The binder covered a patch of an arginine repressor from Bacteroidia where short helical stretches and loops presented aromatic rings, prolines and glycines, bordered by polar side chains.

Target sequence: MKRPGKDERQEAIAQILSKNSIESQEELLKQLSERGFELTQATLSRDFREMKVAKTPDAAGNYFYRLPGIQLPRPRAEKFGMTSPFSRHGIINIEFSGQLAVLKTPGGYAHGIAQDIDTNNIPGVMATVAGNDTVLVILRENSNKADIINSLKLLFARE

Starting minibinder, 63 residues: SEFLEYYIIIKLMHAIWVLLRRGASKELIKKYFELLDEFEIKNKYDKAVVKELREFFKKHYPN

In silico complex, binder last:
């Protein structure tokens, strides 16, 4: 039985990376093993260097391995805590009014901030509505406002 | 006008963030920064966002 050569292994790596969002070498090693390629992480790291594979972010801020010049795979689901610079710099004030959290923002920041809140699936948040400089955060009945405030502060204070 | 300039600056900043998140080509992202450079960024919030967008680009799009 012929052992797969380096060329065959590196072609398999390229095919997997072109079709899948791979965030770890362990996941790639598992898929390579399923295709009959048994190699160590050290060997895979060498292949990455030779092939110029880099770990780069997608638009959601998730990092995955990519060959030079290959189109990005479809985005994976956004990870909790990845927020835009608009959210980190653009929260002027937060005030509660009944079942609303009212966030004041610089002009034009509200849409991105609302999107960051929505994608983080904060317990007790039903939905958001963005204007130009204001985000309305609609809270579920009986939600814990202190917990929601803390979640929003943690979400936007990460640098 | 200042309204139009403000609108364009904000839209360019958001577009750059989308491109960075989606992993667009370095060349395309550079073109958007070049467009943004045609404008003077005056307010402190926009300055901070632009600085962070450039830092993200430098860190995650090496060459």
């Amino acid at each position: 039985m012929k052992r797969p050569g380096k060329d065959e292994r590196q072609e398999a790596i390229a095919q997997i990376l072109s079709k899948n969002s791979i965030e770890s070498q362990e996941e790639l090693l598992k898929q390579l093993s399923e295709r009959g390629f048994e190699l160590t992480q050290a060997t895979l790291s060498r292949d990455f260097r030779e092939m110029k594979v880099a770990k780069t972010p997608d638009a959601a801020g998730n990092y995955f391995y990519r060959l030079p010049g290959i189109q990005l795979p479809r985005p994976r689901a956004e990870k909790f805590g990845m927020t835009s610079p608009f959210s980190r710099h653009g929260i002027i004030n937060i005030e509660f009014s009944g079942q609303l959290a009212v966030l004041k923002t610089p002009g034009g920041y509200a849409h991105g901030i609302a999107q960051d809140i929505d994608t983080n699936n904060i317990p007790g948040v039903m939905a958001t509505v963005a204007g130009n400089d204001t985000v309305l955060v609609i809270l579920r009945e009986n939600s814990n406002k202190a917990d929601i405030i803390n979640s929003l502060k943690l979400l936007f204070a990460r640098e | 006008s200042e309204f139009l300039e403000y609108y364009i600056i904000i839209k360019l900043m958001h577009a750059i963030w989308v491109l960075l998140r989606r992993g667009a080509s370095k060349e395309l992202i550079k073109k958007y920064f070049e467009l943004l450079d045609e404008f003077e960024i005056k307010n402190k919030y926009d300055k901070a966002v632009v600085k962070e967008l450039r830092e993200f680009f430098k860190k995650h799009y090496p060459n």

Every structure and binding outcome described here was computed, and none was measured experimentally.

On the binder's helix 1, Y6 and I10 lay along target G107, G108 and Y109, M13 and H14 met target F86, and W17 covered target S84 and P85. On helix 3, Y45 and D46 hydrogen-bonded to target Y109, V49 sat among target P85, F86, H89 and Y109, and E52 formed a salt bridge with target R88. Each mutant was built from and compared with the reference, the best design so far, which was initially the starting sequence.

H14L/L20A, in helix 1, underperformed the reference in silico. Leucine at 14 still touched target F86, while position 20 had no lasting contact in either form. The binder shifted, bringing its W17 against target T83. Losing either the histidine ring or the bulk of L20 may have mattered, but the paired edits left the cause open.

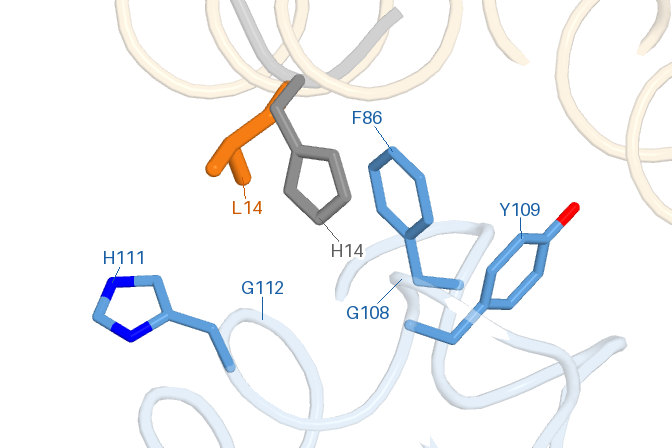
H14L is shown with the old side chain in gray, the new one in orange, and target F86, G108, Y109, H111 and G112 in blue. Each close-up shows one of several predicted models, with close polar atoms joined by dashes; a bond that most other predictions lack is treated as absent in the text.

I10V came out level in the prediction and was not kept. Valine, also branched but a carbon smaller, preserved the helix 1 contacts with target G108 and Y109. The binder moved and its M13 reached target Y109, with no evident net benefit.

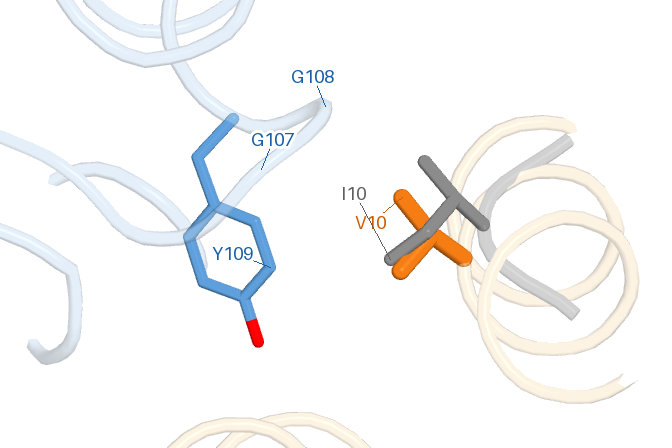
I10V is shown beside target G107, G108 and Y109.

Y61E scored far below the reference. This loop tyrosine had no persistent contact with the target, yet the mutant could not be placed reliably. The contacts did not explain the result, although the ring may have supported the binder's own fold.

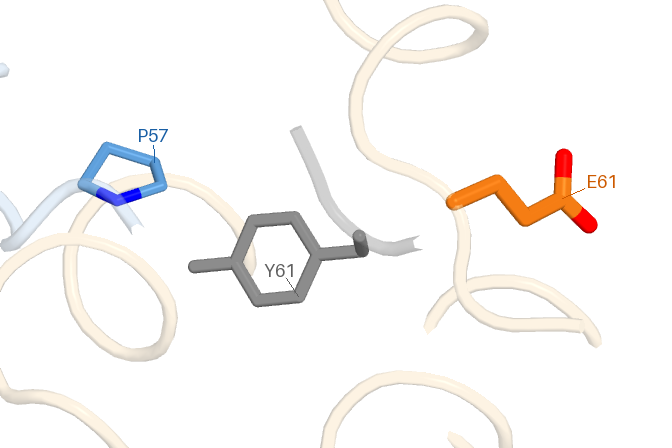
Y61E is overlaid on the reference's position near target P57.

With Y6E, predicted affinity was essentially unchanged. The helix 1 tyrosine had rested on target G107 and hydrogen-bonded to its backbone, whereas glutamate found no regular partner as the binder shifted. Those contacts therefore seemed dispensable, though the reference retained Y6.

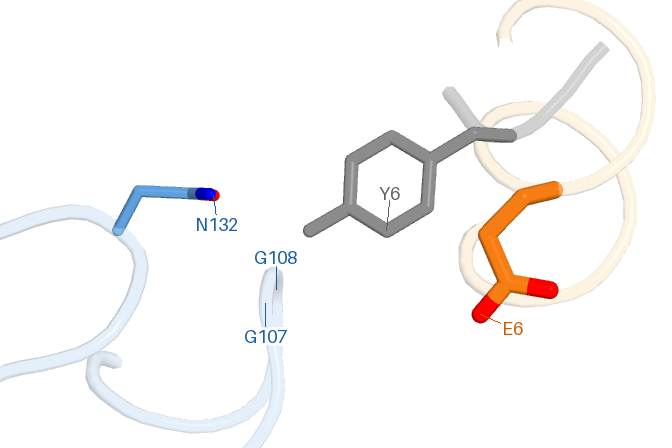
Y6E appears with target G107, G108 and N132.

H60F also tied with the reference. Near the end of helix 3, phenylalanine reached target F80, where histidine had made no lasting contact. Aromatic rings generally pack well together, but this added contact brought no predicted advantage.

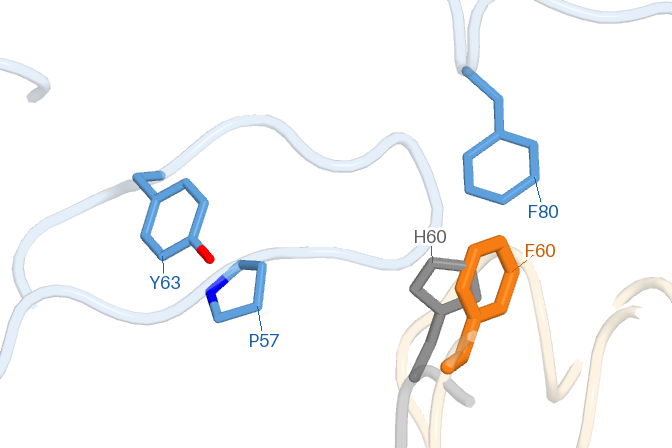
H60F is shown with target P57, Y63 and F80.

V18S outperformed the reference in silico and replaced it. Neither valine nor serine at this helix 1 position consistently touched the target. The binder settled differently, however, and its M13 gained contact with target Y109. The effect was presumably indirect, and that contact alone could not explain it, since I10V had produced it too.

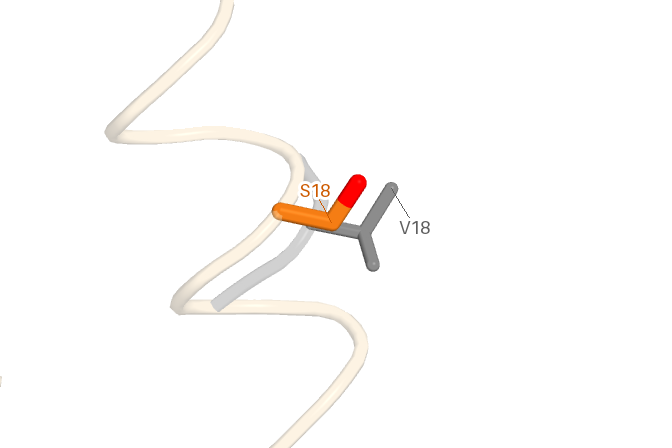
V18S is shown with no target residue close enough to be drawn.

E52D, made on the V18S background, scored about the same as this new reference. The shorter acid on helix 3 kept the contact with target P85, the salt bridge to R88 and the hydrogen bond to H89. It traded packing against target R88 for H89 and added a salt bridge to R158, suggesting that either acid suited this basic patch.

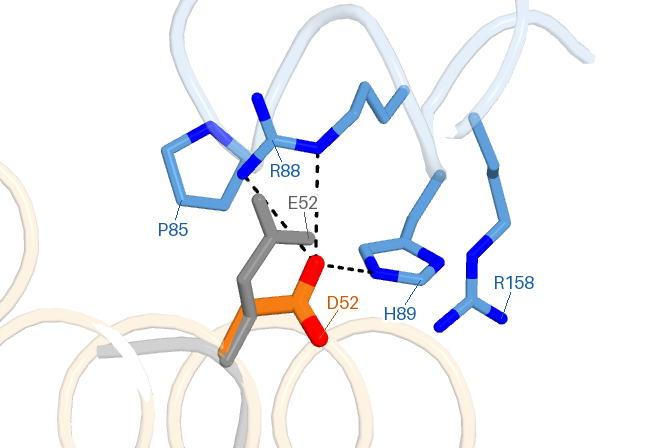
E52D is shown among target P85, R88, H89 and R158.

I10V/D46H came out ahead in the prediction, and both edits joined V18S in the reference. V10 kept the contacts with target G108 and Y109. On helix 3, H46 preserved aspartate's hydrogen bonding to target Y109 and also packed against it, as a polar ring can. Binder Y7 gained contacts with target G107 and N132, while binder Y6 lost a hydrogen bond to the target's G108 backbone and binder F56 left target M82. The earlier neutrality of I10V pointed toward D46H, but that edit was never tested alone.

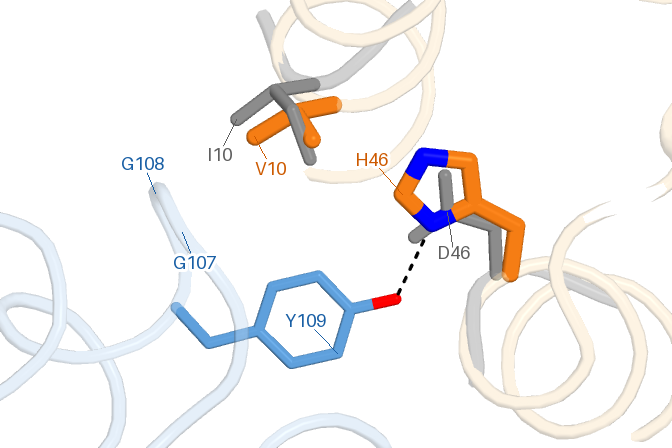
I10V/D46H is shown with target G107, G108 and Y109.

Y7I/H14F, in helix 1, left predicted affinity about where it was. Isoleucine gave up the tyrosine's contacts with target G107 and N132. Phenylalanine could not keep histidine's hydrogen bond to target H111, but it touched Y109 and G112 as well as F86 and H111. Broader packing may have offset the losses.

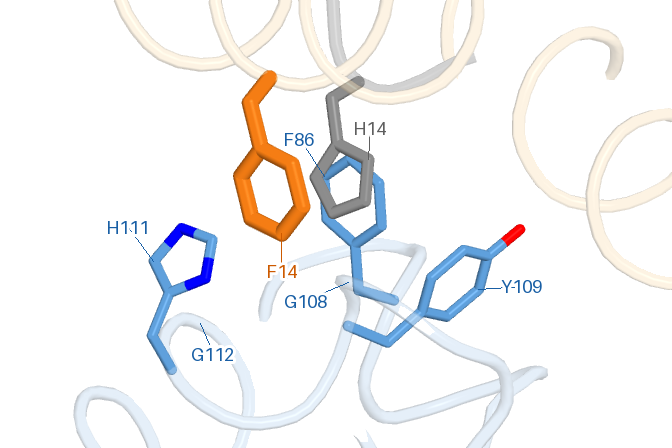
H14F appears with target F86, G108, Y109, H111 and G112.

R21K made no appreciable difference in silico. Both basic side chains merely grazed target Q115 from helix 1. Binder H14 lost its packing and hydrogen bond with target H111, which suggested that this interaction was not essential.

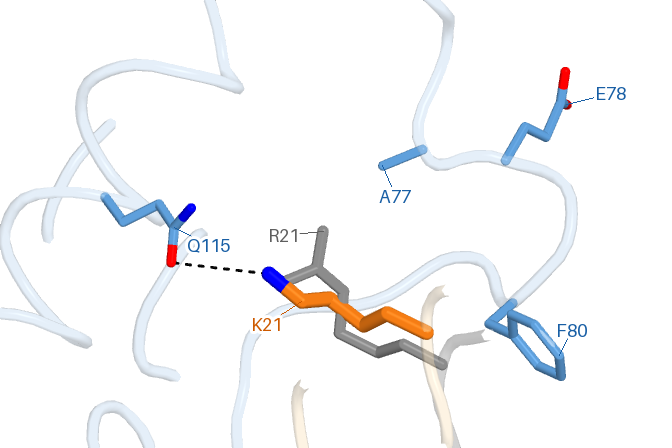
R21K is shown near target A77, E78, F80 and Q115.

The R22A/V49T mutant was expected to be a weaker binder. On helix 1, A22 just brushed target P75, where arginine had lacked a regular partner. On helix 3, T49 kept target P85 and F86 but stopped packing against H89 and Y109, hydrogen-bonding to the latter instead. The binder shifted, and its H46 lost its hydrogen bonds to that tyrosine. The new hydroxyl may have competed for it, although the edits were not separated.

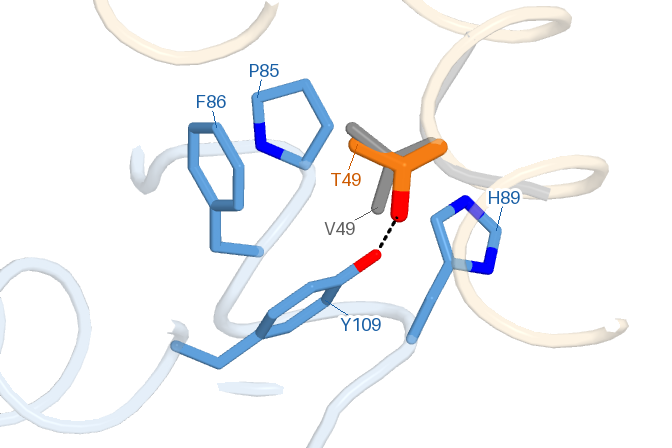
V49T is shown with target P85, F86, H89 and Y109, with the old binder overlaid on the new position.

Predicted affinity decreased with Y7D/M13I, both in helix 1. Aspartate lost the tyrosine's packing against target G107 and N132 and its hydrogen bond to N132, while I13 still met target F86 and Y109. Binder H14 also lost its hydrogen bond to target H111. Lost bulk at 7 or a stiffer, branched side chain at 13 could have been responsible.

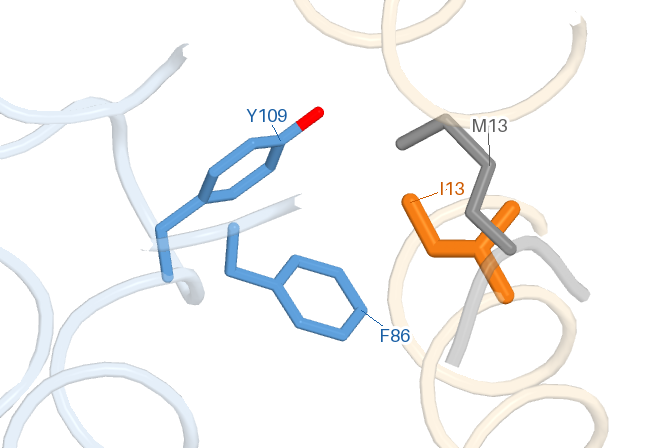
M13I is shown beside target F86 and Y109.

A48R/F56L, in helix 3, scored on a par with the reference. Arginine lay against target H89 as alanine had, and leucine took over phenylalanine's contact with target F80. Both sites appeared tolerant of changes in size and shape, but neither edit was carried forward.

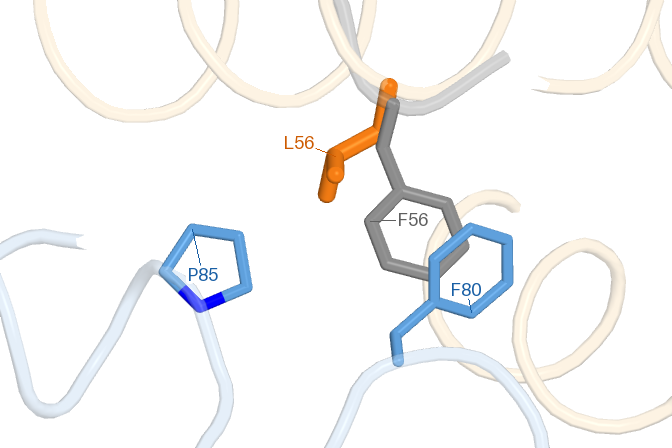
F56L appears with target F80 and P85.

L53G neither gained nor lost ground in the prediction. Removing this helix 3 side chain ended its contact with target P85, and binder H14 left target H111. Meanwhile, binder R21 formed a hydrogen bond to the backbone of target M82 and a salt bridge with target D116, which may have compensated.

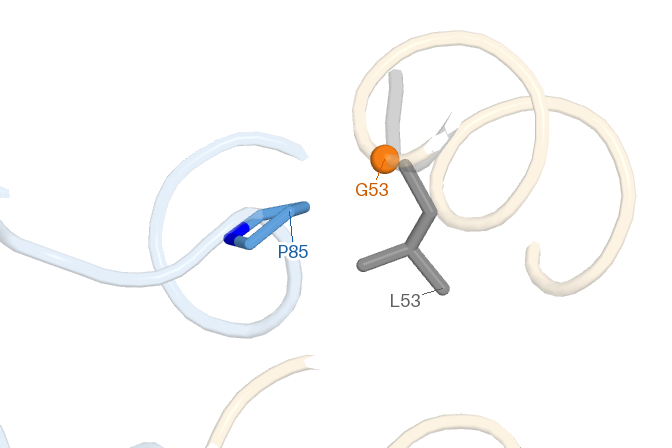
L53G is shown next to target P85.

Y45F/V49W, in helix 3, underperformed by a wide margin in silico. F45 still touched target I92 and P106 but lost both its packing and its backbone hydrogen bond with Y109. W49 kept target F86, H89 and Y109, but left P85 and reached G90. Elsewhere, binder H14 and F56 lost target H111 and F80, respectively. The bulky indole may have displaced the helix from a site that fitted valine, though the missing hydroxyl at 45 could also have contributed.

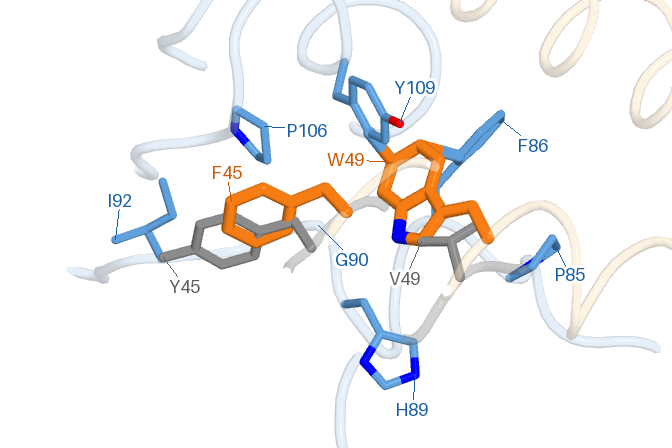
Y45F/V49W is shown among target P85, F86, H89, G90, I92, P106 and Y109.

L20T/H46L came out far behind in the prediction, with no dependable model of the complex. L20 on helix 1 had made no lasting target contact, whereas H46 on helix 3 had packed against and hydrogen-bonded to target Y109. Leucine cannot form side-chain hydrogen bonds and threonine is a poor helix former, so either edit could have done harm.

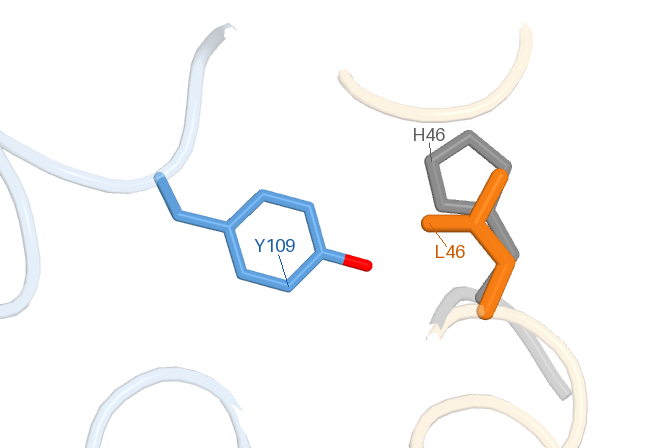
H46L is overlaid on the reference's position beside target Y109.

For H46F/E52K, predicted affinity fell sharply, and the binder's placement was again uncertain. Of these helix 3 edits, the first removed the ring nitrogens available to target Y109, and the second put a positive charge where glutamate had paired with target R88. Lost hydrogen bonding and charge repulsion were both plausible causes.

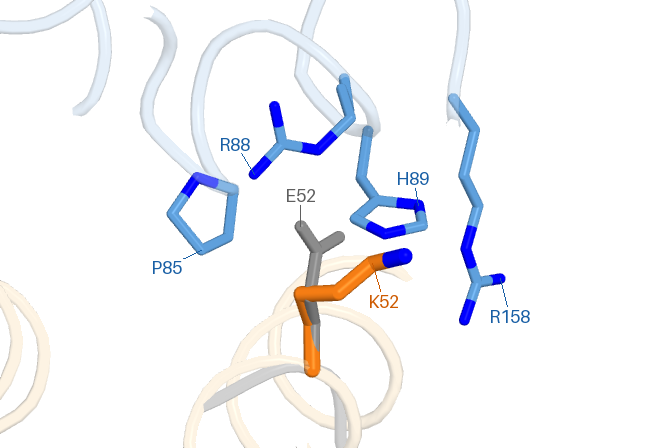
E52K is overlaid on the reference's position near target P85, R88, H89 and R158.

Y7S/R21N, in helix 1, scored below the reference. Serine lost the contacts with target G107 and N132, and asparagine lost arginine's glancing touch on target Q115. As with Y7D, a small polar residue at 7 accompanied a decline, whereas the Y7I mutant had held level. This hinted that bulk helped there, but each had a companion edit.

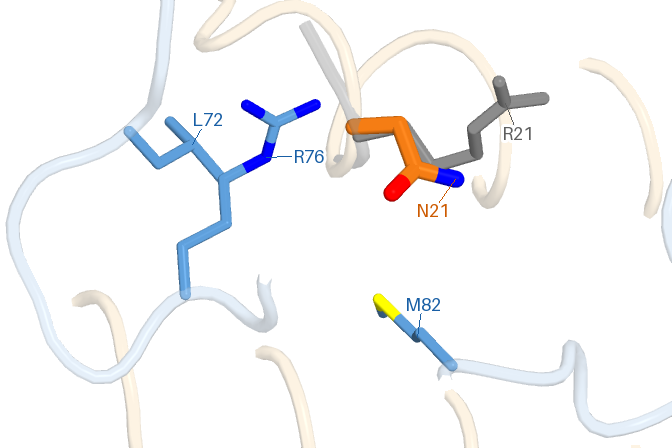
R21N is shown with target L72, R76 and M82, with the old binder overlaid on the new position.

E52D, now on the I10V/V18S/D46H background, matched the reference in silico and was not adopted. Aspartate on helix 3 again touched target P85 and H89, keeping the salt bridge to R88 and the hydrogen bond to H89, while binder H14 lost its hydrogen bond to target H111. Side-chain length seemed to matter little as long as the acid remained.

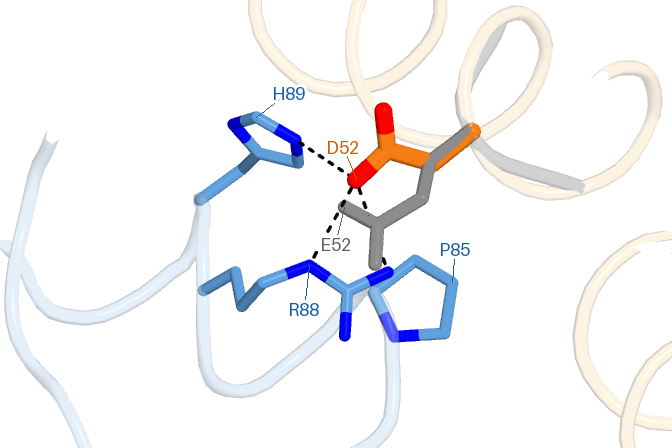
E52D is shown with target P85, R88 and H89, with the old binder overlaid on the new position.

The best design overall carried I10V/V18S/D46H. It scored far above the starting design, and its interface was predicted with confidence.

Final sequence: SEFLEYYIIVKLMHAIWSLLRRGASKELIKKYFELLDEFEIKNKYHKAVVKELREFFKKHYPN

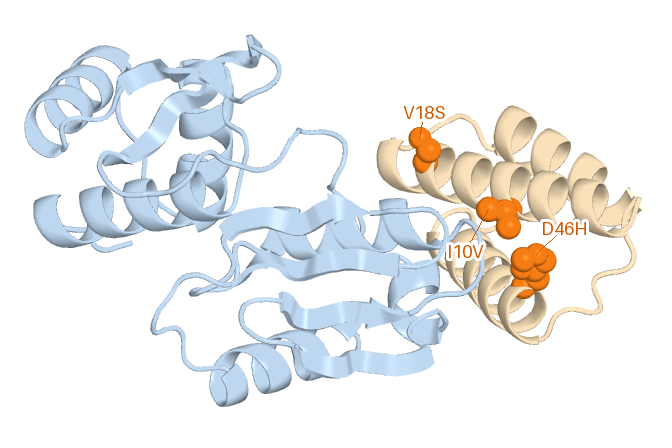
The whole final complex is shown with the target in pale blue, the binder in pale orange and the I10V/V18S/D46H side chains as orange spheres.

The predictions favored a binder that surrounded target Y109 and covered the neighboring P85, F86 and H89. On binder helix 3, this meant tyrosine at 45, a residue such as histidine that could both pack and hydrogen-bond at 46, a compact hydrophobe at 49, and an acid of either length at 52, facing target R88. On helix 1, it meant a branched hydrophobe at 10, methionine at 13 and a ring at 14 against target F86, and tryptophan at 17 over target S84 and P85. A bulky residue at 7 may have helped, and serine was preferred to valine at 18 despite making no lasting contact.

Binder positions 6, 21, 48, 53, 56 and 60 each tolerated a substitution. The predictions disfavored glutamate in place of Y61, away from the contacts. On the less certain evidence of paired edits, they also argued against polar or oversized residues at 49, purely hydrophobic ones at 46, a positive charge at 52, small polar residues at 7 and smaller replacements for L20.